The surface we are looking at belongs to a thiol-disulfide isomerase-like protein from Pseudomonadota. It is built mostly of loops, with a tryptophan, a cysteine and a proline in one part and an aspartate beside an arginine in another. A minibinder of 73 residues covers it, chiefly with its second and third strands. Nothing here rests on a binding experiment: every structure and every effect is a prediction.

The target's sequence: MIKMFRVFLMCITGLGVLQNAYSANASVQVIDEQLADAALNDLASGAGKLAQFRGKPLLINVWASWCGPCREEMGSLERLAKRYDGKQINIIGISTDDDRSAALAYLKRAGITFRNYIDRNLVLEKILRADRLPLTVLVDADGRVIKRIYGSRNWDSPEATNLITQAFRLGAR

The starting binder: MTKEEMVKEAKEILKEIESDKTKATMEKGDDPDKLKIYIEHNGIKFYERLNAKFYKSAEKTLELLKELKEEYQ

Predicted starting complex, target first:
Amino acid sequence: MIKMFRVFLMCITGLGVLQNAYSANASVQVIDEQLADAALNDLASGAGKLAQFRGKPLLINVWASWCGPCREEMGSLERLAKRYDGKQINIIGISTDDDRSAALAYLKRAGITFRNYIDRNLVLEKILRADRLPLTVLVDADGRVIKRIYGSRNWDSPEATNLITQAFRLGAR
Amino acid sequence: MTKEEMVKEAKEILKEIESDKTKATMEKGDDPDKLKIYIEHNGIKFYERLNAKFYKSAEKTLELLKELKEEYQ
């Protein structure tokens, strides 16, 4: 299932390069993908459900404590969260660790304060298409996926700030 | 195919992916039950996660690795 989306992305990348060349001047295409209302299993924030975050844009970071690139970006995510979380957007993390205590120990060592959950049963991995880590998913206020960003980033950089503010249309408020 | 055969072929594919733009490394002692592939491509770092626990997953895993090769070629 997850690899089928990769094959789809490769086909879109081939056809999408031609499409993106023609559509690059037409602005970002909206992906009409409504996230299912899935359970969020407790790691550091109590249990919840994805739909509880509707009403505001949502940034979801999918990570694991063993993932070096995930750890490299996490400090910048914490800085981004101190600026935006619970204000104009919500920011959450989802650990894919098999070992809950390893995930908790990492959050403590790294000083991570934004809400985090754990996905030990593959439900969120499938919904979010988290076959590569780290993954950041930008979700609009209605629960629709705007964009998936694979690979580590500096989330406190001007480039990331511009991407987030444009994707979430924060300047229009 | 066996998990060991899949792992051997996977390592050969990863060698073919490597270039001055791309690093690709199999991690954690080449555990045949979990393939964790570190990739750095054009400065973007990530792990590709593959589960090859079952025979059907081994062939699908290699299919996806060959698609990765085409992506980075």

At the outset, the binder's third strand makes backbone hydrogen bonds with the target's Asp131, Leu133 and Ser152, while its second strand meets the target's Trp66, Pro69 and Asp98. In each round we compare a variant with the incumbent, the best design so far.

## Round 1: K28I

We begin with K28I, which is computed to make essentially no difference. This position lies on the binder's first strand, where neither lysine nor isoleucine keeps a lasting contact with the target. The starting design remains the incumbent.

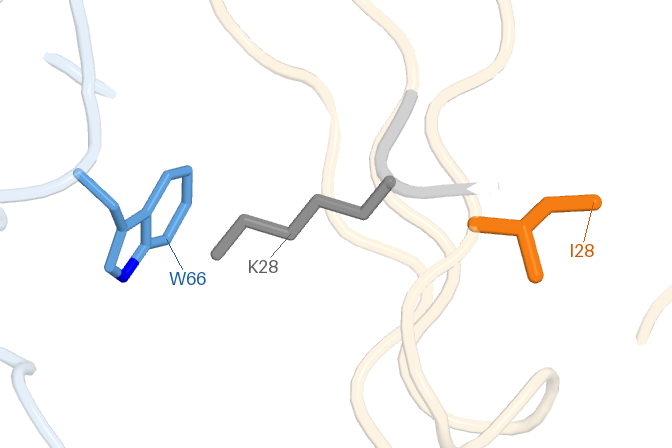
K28I is shown with the target's Trp66, with the old side chain in gray, the new one in orange and the target in blue. In every panel, a dashed line is a polar contact in that particular model; the text counts only contacts that most of the models share.

## Round 2: L68Y

L68Y is expected to hurt badly. Leu68, on the binder's second helix, only grazes the target's Arg132, and with tyrosine there the binder cannot be placed reliably. Perhaps the larger ring does not fit, but we have no trustworthy contacts to tell us. Leucine stays.

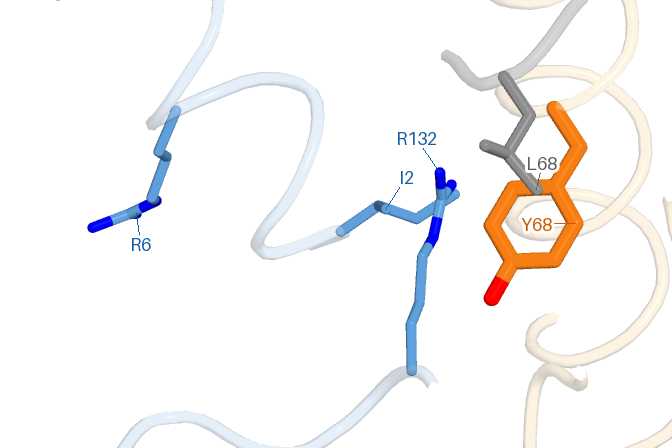
L68Y is shown with the target's Ile2, Arg6 and Arg132.

## Round 3: E67F

Next door on that helix, E67F is computed to be unfavorable. The binder's Glu67 has no persistent partner on the target, and the variant's binding arrangement is uncertain, so contacts do not explain the loss. We keep the glutamate.

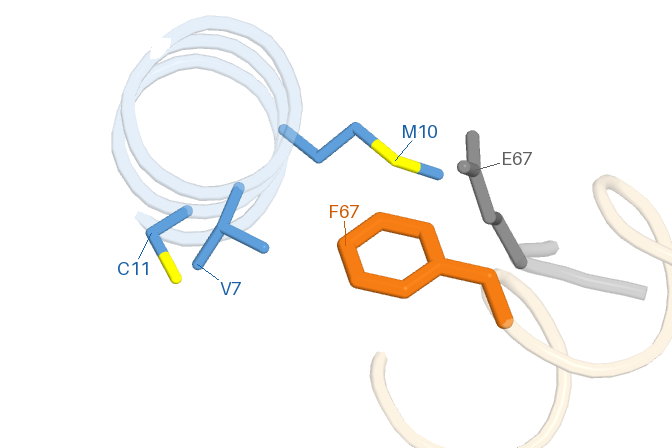
E67F appears with the target's Val7, Met10 and Cys11.

## Round 4: E48I

E48I, on the third strand, is expected to help. The binder's Glu48 forms salt bridges with the target's Arg6 and Arg132, but it also sits close to the negative charge of the target's Asp131. Isoleucine gives up those bridges and still rests against Arg132. Remember that arginine has a hydrocarbon stem as well as a charged tip, so a nonpolar neighbor can suit it.

The binder also shifts. Its Leu64 now meets the target's Asp131 and Arg132, while its Arg49 loses contacts with the target's Thr96, Glu125 and Ala130. Relief of charge repulsion and the new packing plausibly outweigh what is lost. This variant becomes the incumbent.

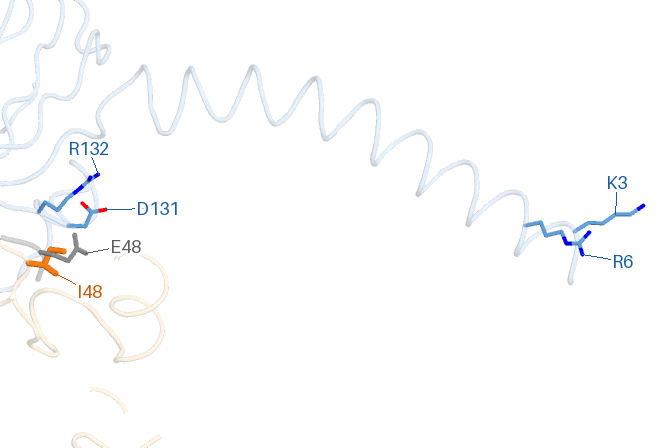
E48I is drawn with the target's Lys3, Arg6, Asp131 and Arg132.

## Round 5: K45T and F46W

Together, K45T and F46W are computed to be strongly unfavorable. On the incumbent's third strand, Lys45 lies against the target's Pro69, forms a salt bridge with Glu72 and shares a backbone hydrogen bond with Ser152. The binder's Phe46 leans on the target's Arg132 and Gly151. The variant yields no dependable model of the complex. Threonine cannot supply the salt bridge, and tryptophan may be too bulky, but we cannot separate their effects. Neither is kept.

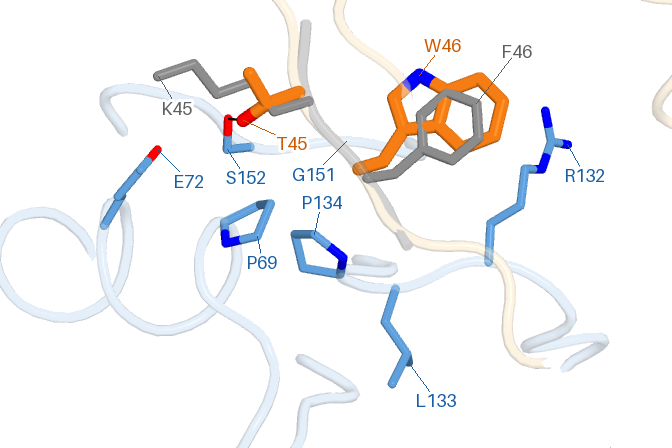
K45T and F46W are shown with target residues including Pro69, Glu72, Arg132, Gly151 and Ser152.

## Round 6: K36Y

On the second strand, K36Y is computed to be favorable. Both the lysine and the tyrosine touch the target's Trp66, so what changes is the character of the contact. A flat aromatic ring probably offers the tryptophan a broader, firmer surface than a flexible charged chain does. Tyr36 joins Ile48 in the incumbent.

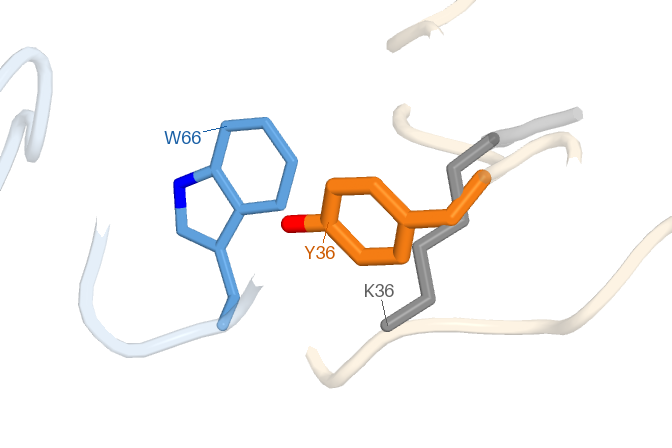
K36Y is shown with the target's Trp66.

## Round 7: I44N

The substitution I44N is expected to hurt. Ile44, on the binder's third strand, nestles against the target's Gly151 and Arg153. Asparagine trades that for a hydrogen bond to the backbone of the target's Tyr150, and the binder's Arg49 gains one to the backbone of the target's Thr96. Polar groups must give up bonds to water to pair at an interface, which may be why these additions do not repay the lost packing. Isoleucine stays.

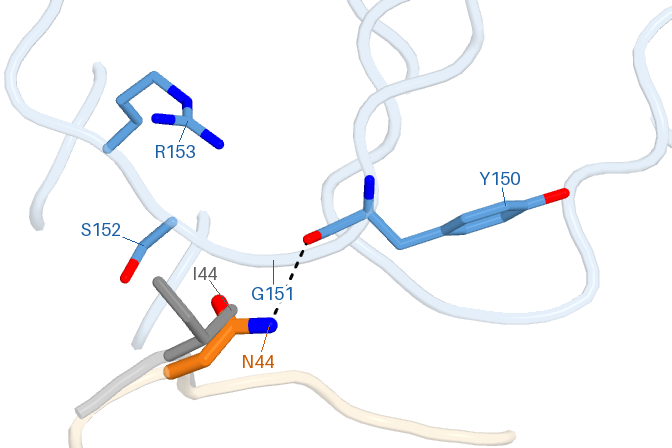
I44N appears with the target's Tyr150, Gly151, Ser152 and Arg153.

## Round 8: Y36W and I48H

Combining Y36W with I48H is expected to hurt a great deal. Trp36 keeps the contact with the target's Trp66 and reaches Leu133. His48, where isoleucine simply touched the target's Arg132, presses against and hydrogen bonds to both Arg132 and Asp131.

Now look elsewhere. The binder's Asp30 gains contacts with the target's Trp66 and Asp98 but approaches the like charge of Asp97. The binder's Ile44 loses the target's Arg153, and its Arg49 loses the target's Trp66 and the salt bridge it has by now formed with Asp98. The new rings may gain local contacts at their neighbors' expense, though we cannot blame either alone. The incumbent stands.

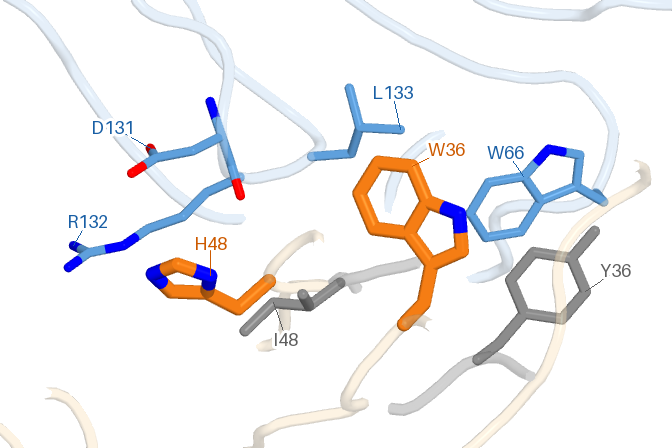
Y36W and I48H are drawn with the target's Trp66, Asp131, Arg132 and Leu133.

## Round 9: Y36Q and Y47F

The pair Y36Q and Y47F is computed to be highly unfavorable. Gln36 still touches the target's Trp66, though without an aromatic ring. On the third strand, Phe47 retains tyrosine's contacts with the target's Trp66 and Pro69 and the backbone bond to Leu133, but loses Cys67. The binder's Phe46 and Leu68 pick up the target's Gly151 and Arg132, respectively. A cost for removing the ring at position 36 would fit round 6, but this pair does not isolate it. We keep both tyrosines.

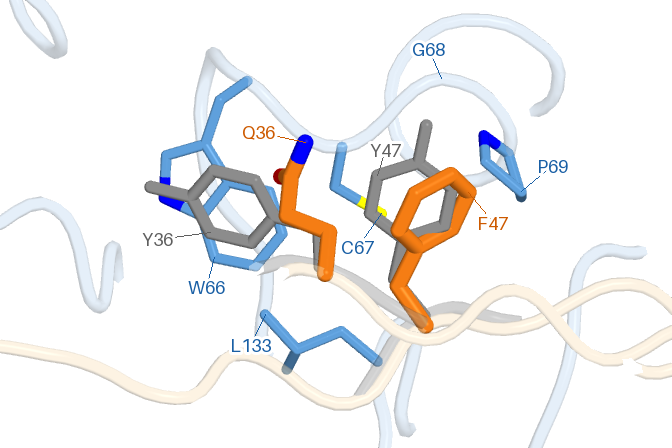
Y36Q and Y47F are shown with the target's Trp66, Cys67, Gly68, Pro69 and Leu133.

## Round 10: I44D

I44D is expected to hurt severely. Aspartate forms a salt bridge with the target's Arg153, and the binder's Arg49 again bonds to the backbone of the target's Thr96. However, isoleucine's close fit against Gly151 and Arg153 is gone. As with asparagine, the inference is that this patch rewards nonpolar coverage more than a polar pairing, even one of opposite charges. Ile44 is retained.

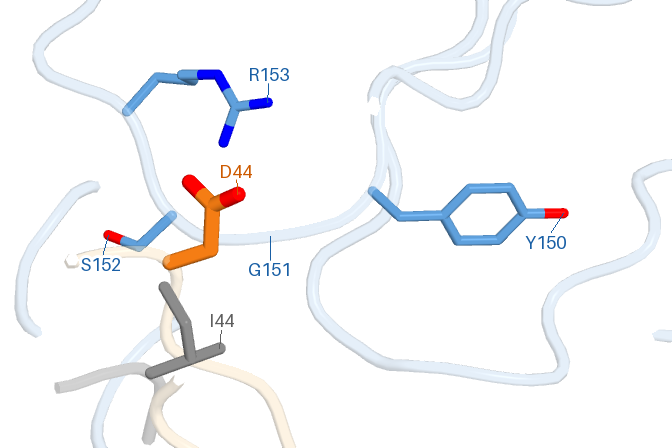
I44D is drawn with the target's Tyr150, Gly151, Ser152 and Arg153.

## Round 11: F46Y and Y47A

F46Y with Y47A is computed to be favorable. Tyr46 rests on the target's Arg132, as phenylalanine did. Ala47 loses the target's Cys67, yet it still touches Trp66 and Pro69 and keeps the backbone bond to Leu133. Meanwhile the binder's Tyr38 gains a hydrogen bond to the backbone of the target's Trp66. Removing a large ring may let the strands settle more closely, although the gain belongs to the pair. Both substitutions enter the incumbent.

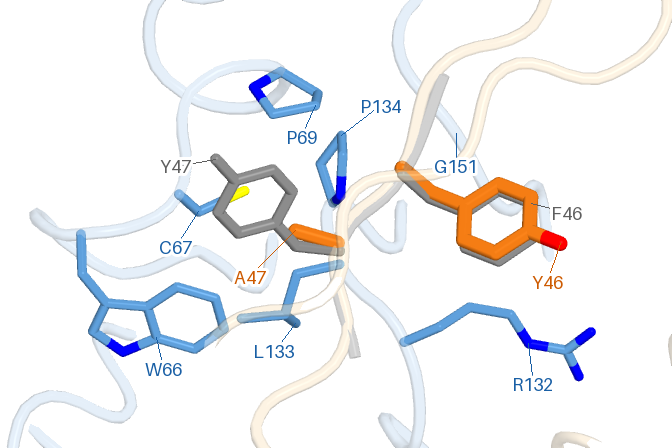
F46Y and Y47A appear with target residues including Trp66, Cys67, Pro69, Arg132 and Leu133.

## Round 12: Y46N

Y46N is expected neither to help nor to hurt appreciably. Asparagine preserves the contact with the target's Arg132 and adds a hydrogen bond to the backbone of Gly151, while the binder's Ala47 reaches the target's Cys67. Apparently position 46 can do without a ring. With no clear gain, Tyr46 stays.

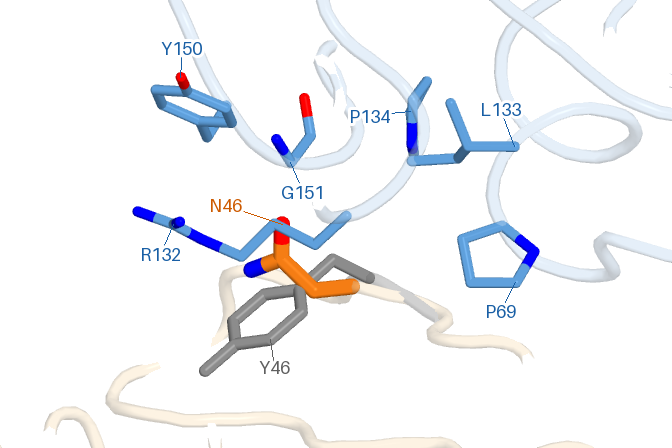
Y46N is shown with target residues including Arg132, Tyr150 and Gly151.

## Round 13: A47V and I48R

A47V together with I48R is computed to be very unfavorable. Val47 keeps the target's Trp66 and the backbone bond to Leu133, but exchanges Pro69 for contacts with Cys67 and Leu133. Arg48 abandons isoleucine's packing against the target's Arg132 for a salt bridge with Asp131 and a hydrogen bond to its backbone. The binder's Leu64 loses that same aspartate, while its Tyr46 gains the target's Gly151. Branched valine may crowd the strand, or arginine may be a poor neighbor for Arg132; we cannot tell which matters. Neither goes forward.

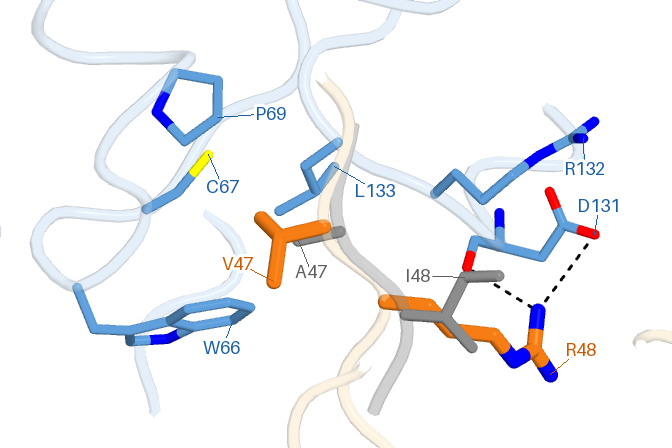
A47V and I48R are shown with the target's Trp66, Cys67, Pro69, Asp131, Arg132 and Leu133, with the old binder laid onto the new pose.

## Round 14: A47S

A47S is computed to be roughly neutral. Serine holds the backbone bond to the target's Leu133 but loses alanine's contacts with Trp66 and Pro69, and the binder's Tyr38 loses its hydrogen bond to that tryptophan. This suggests that small size at position 47 may count for more than those particular contacts. Alanine remains.

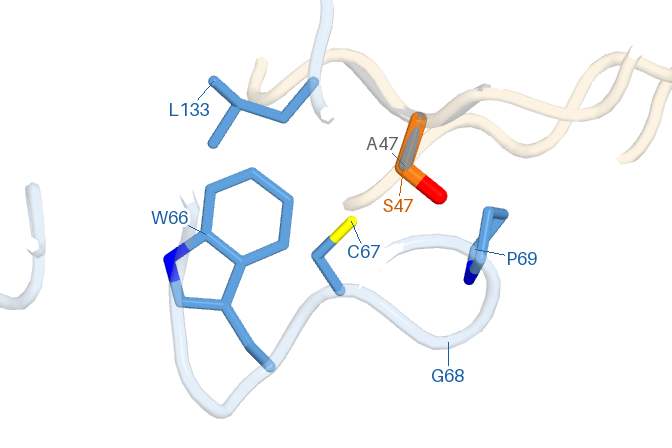
A47S is drawn with the target's Trp66, Cys67, Gly68, Pro69 and Leu133.

## Round 15: Y38L and I44H

Making Y38L and I44H at once is expected to hurt. Leu38, on the second strand, still meets the target's Pro69 but lacks the hydroxyl that bonded to the backbone of Trp66. His44 stays against the target's Arg153 and hydrogen bonds to it and to the backbone of Ser152, but leaves Gly151. The binder's Tyr46 picks up that glycine, and its Ala47 loses the target's Trp66. The result fits the other polar replacements of Ile44, though Y38L could also be responsible. The incumbent is unchanged.

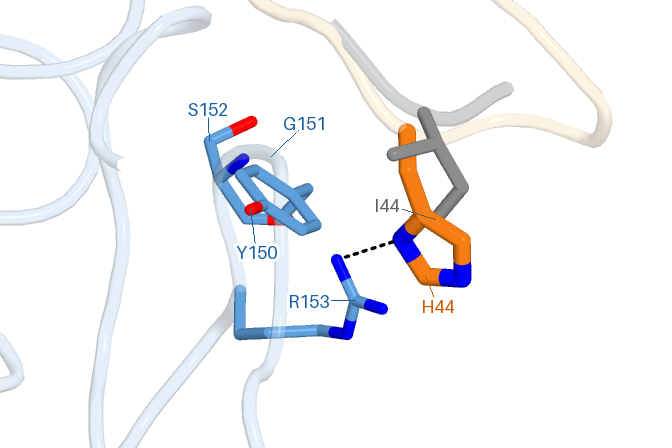
I44H is shown with the target's Tyr150, Gly151, Ser152 and Arg153.

## Round 16: Y46F and E67K

Y46F with E67K is expected to change little. Either ring at position 46 lies against the target's Arg132, and neither charge at position 67 finds a stable partner. Unless the two effects cancel, the hydroxyl of Tyr46 is dispensable, which points to Y47A as the likelier contributor in round 11. Neither substitution is adopted.

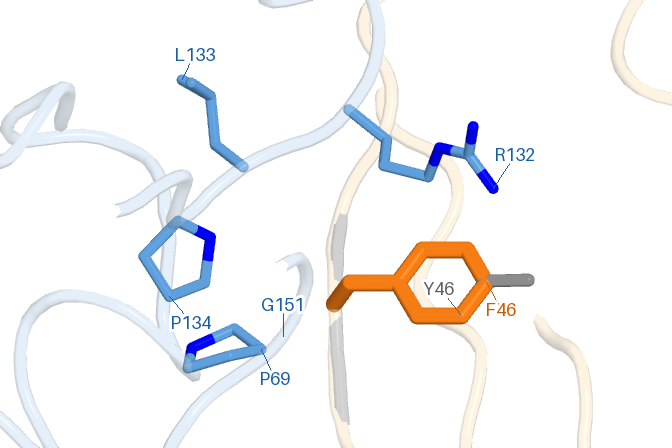
Y46F appears with the target's Pro69, Arg132, Leu133, Pro134 and Gly151.

## What the predictions favor

The best design of the series carries K36Y, F46Y, Y47A and E48I. It is computed to be far more favorable than the start, and its interface is predicted with confidence.

Its sequence: MTKEEMVKEAKEILKEIESDKTKATMEKGDDPDKLYIYIEHNGIKYAIRLNAKFYKSAEKTLELLKELKEEYQ

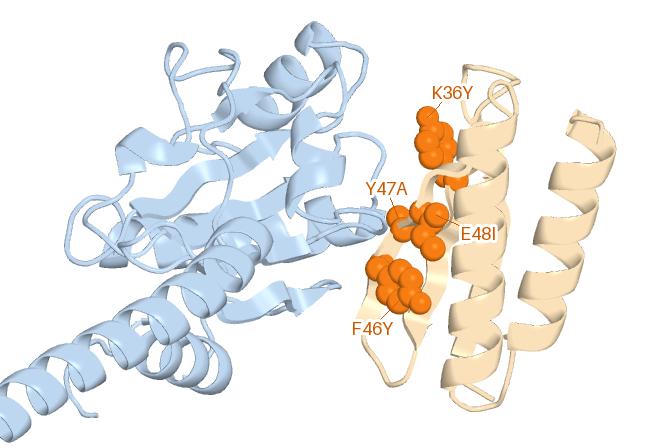
The whole final complex is shown with the target in pale blue, the binder in pale orange and the side chains that differ from the start as orange spheres.

So what does this target want? The predictions favor a binder strand that bonds through its backbone to the target's Leu133 and Ser152, with nonpolar side chains against the target's arginines: Ile44 at Arg153 and Gly151, and Ile48 at Arg132. Around the target's Trp66 and Pro69, they favor tyrosine at binder position 36 and probably a small residue, alanine or serine, at 47. Position 46 is more permissive, accepting tyrosine, phenylalanine or asparagine.

The modelled interface also pairs the binder's Tyr38 with the target's Trp66 and Pro69, its Lys45 with Glu72, its Lys34 and Arg49 with Asp98, and its Leu64 with Asp131, though none of these is tested alone.

The predictions argue against polar or charged replacements for the two isoleucines, even when they add a hydrogen bond or a salt bridge, and against the aromatic rings tried at helix positions 67 and 68. Tryptophan at 36 or 46, glutamine at 36, threonine at 45 and valine at 47 also call for caution, though each appears only as half of an unfavorable pair.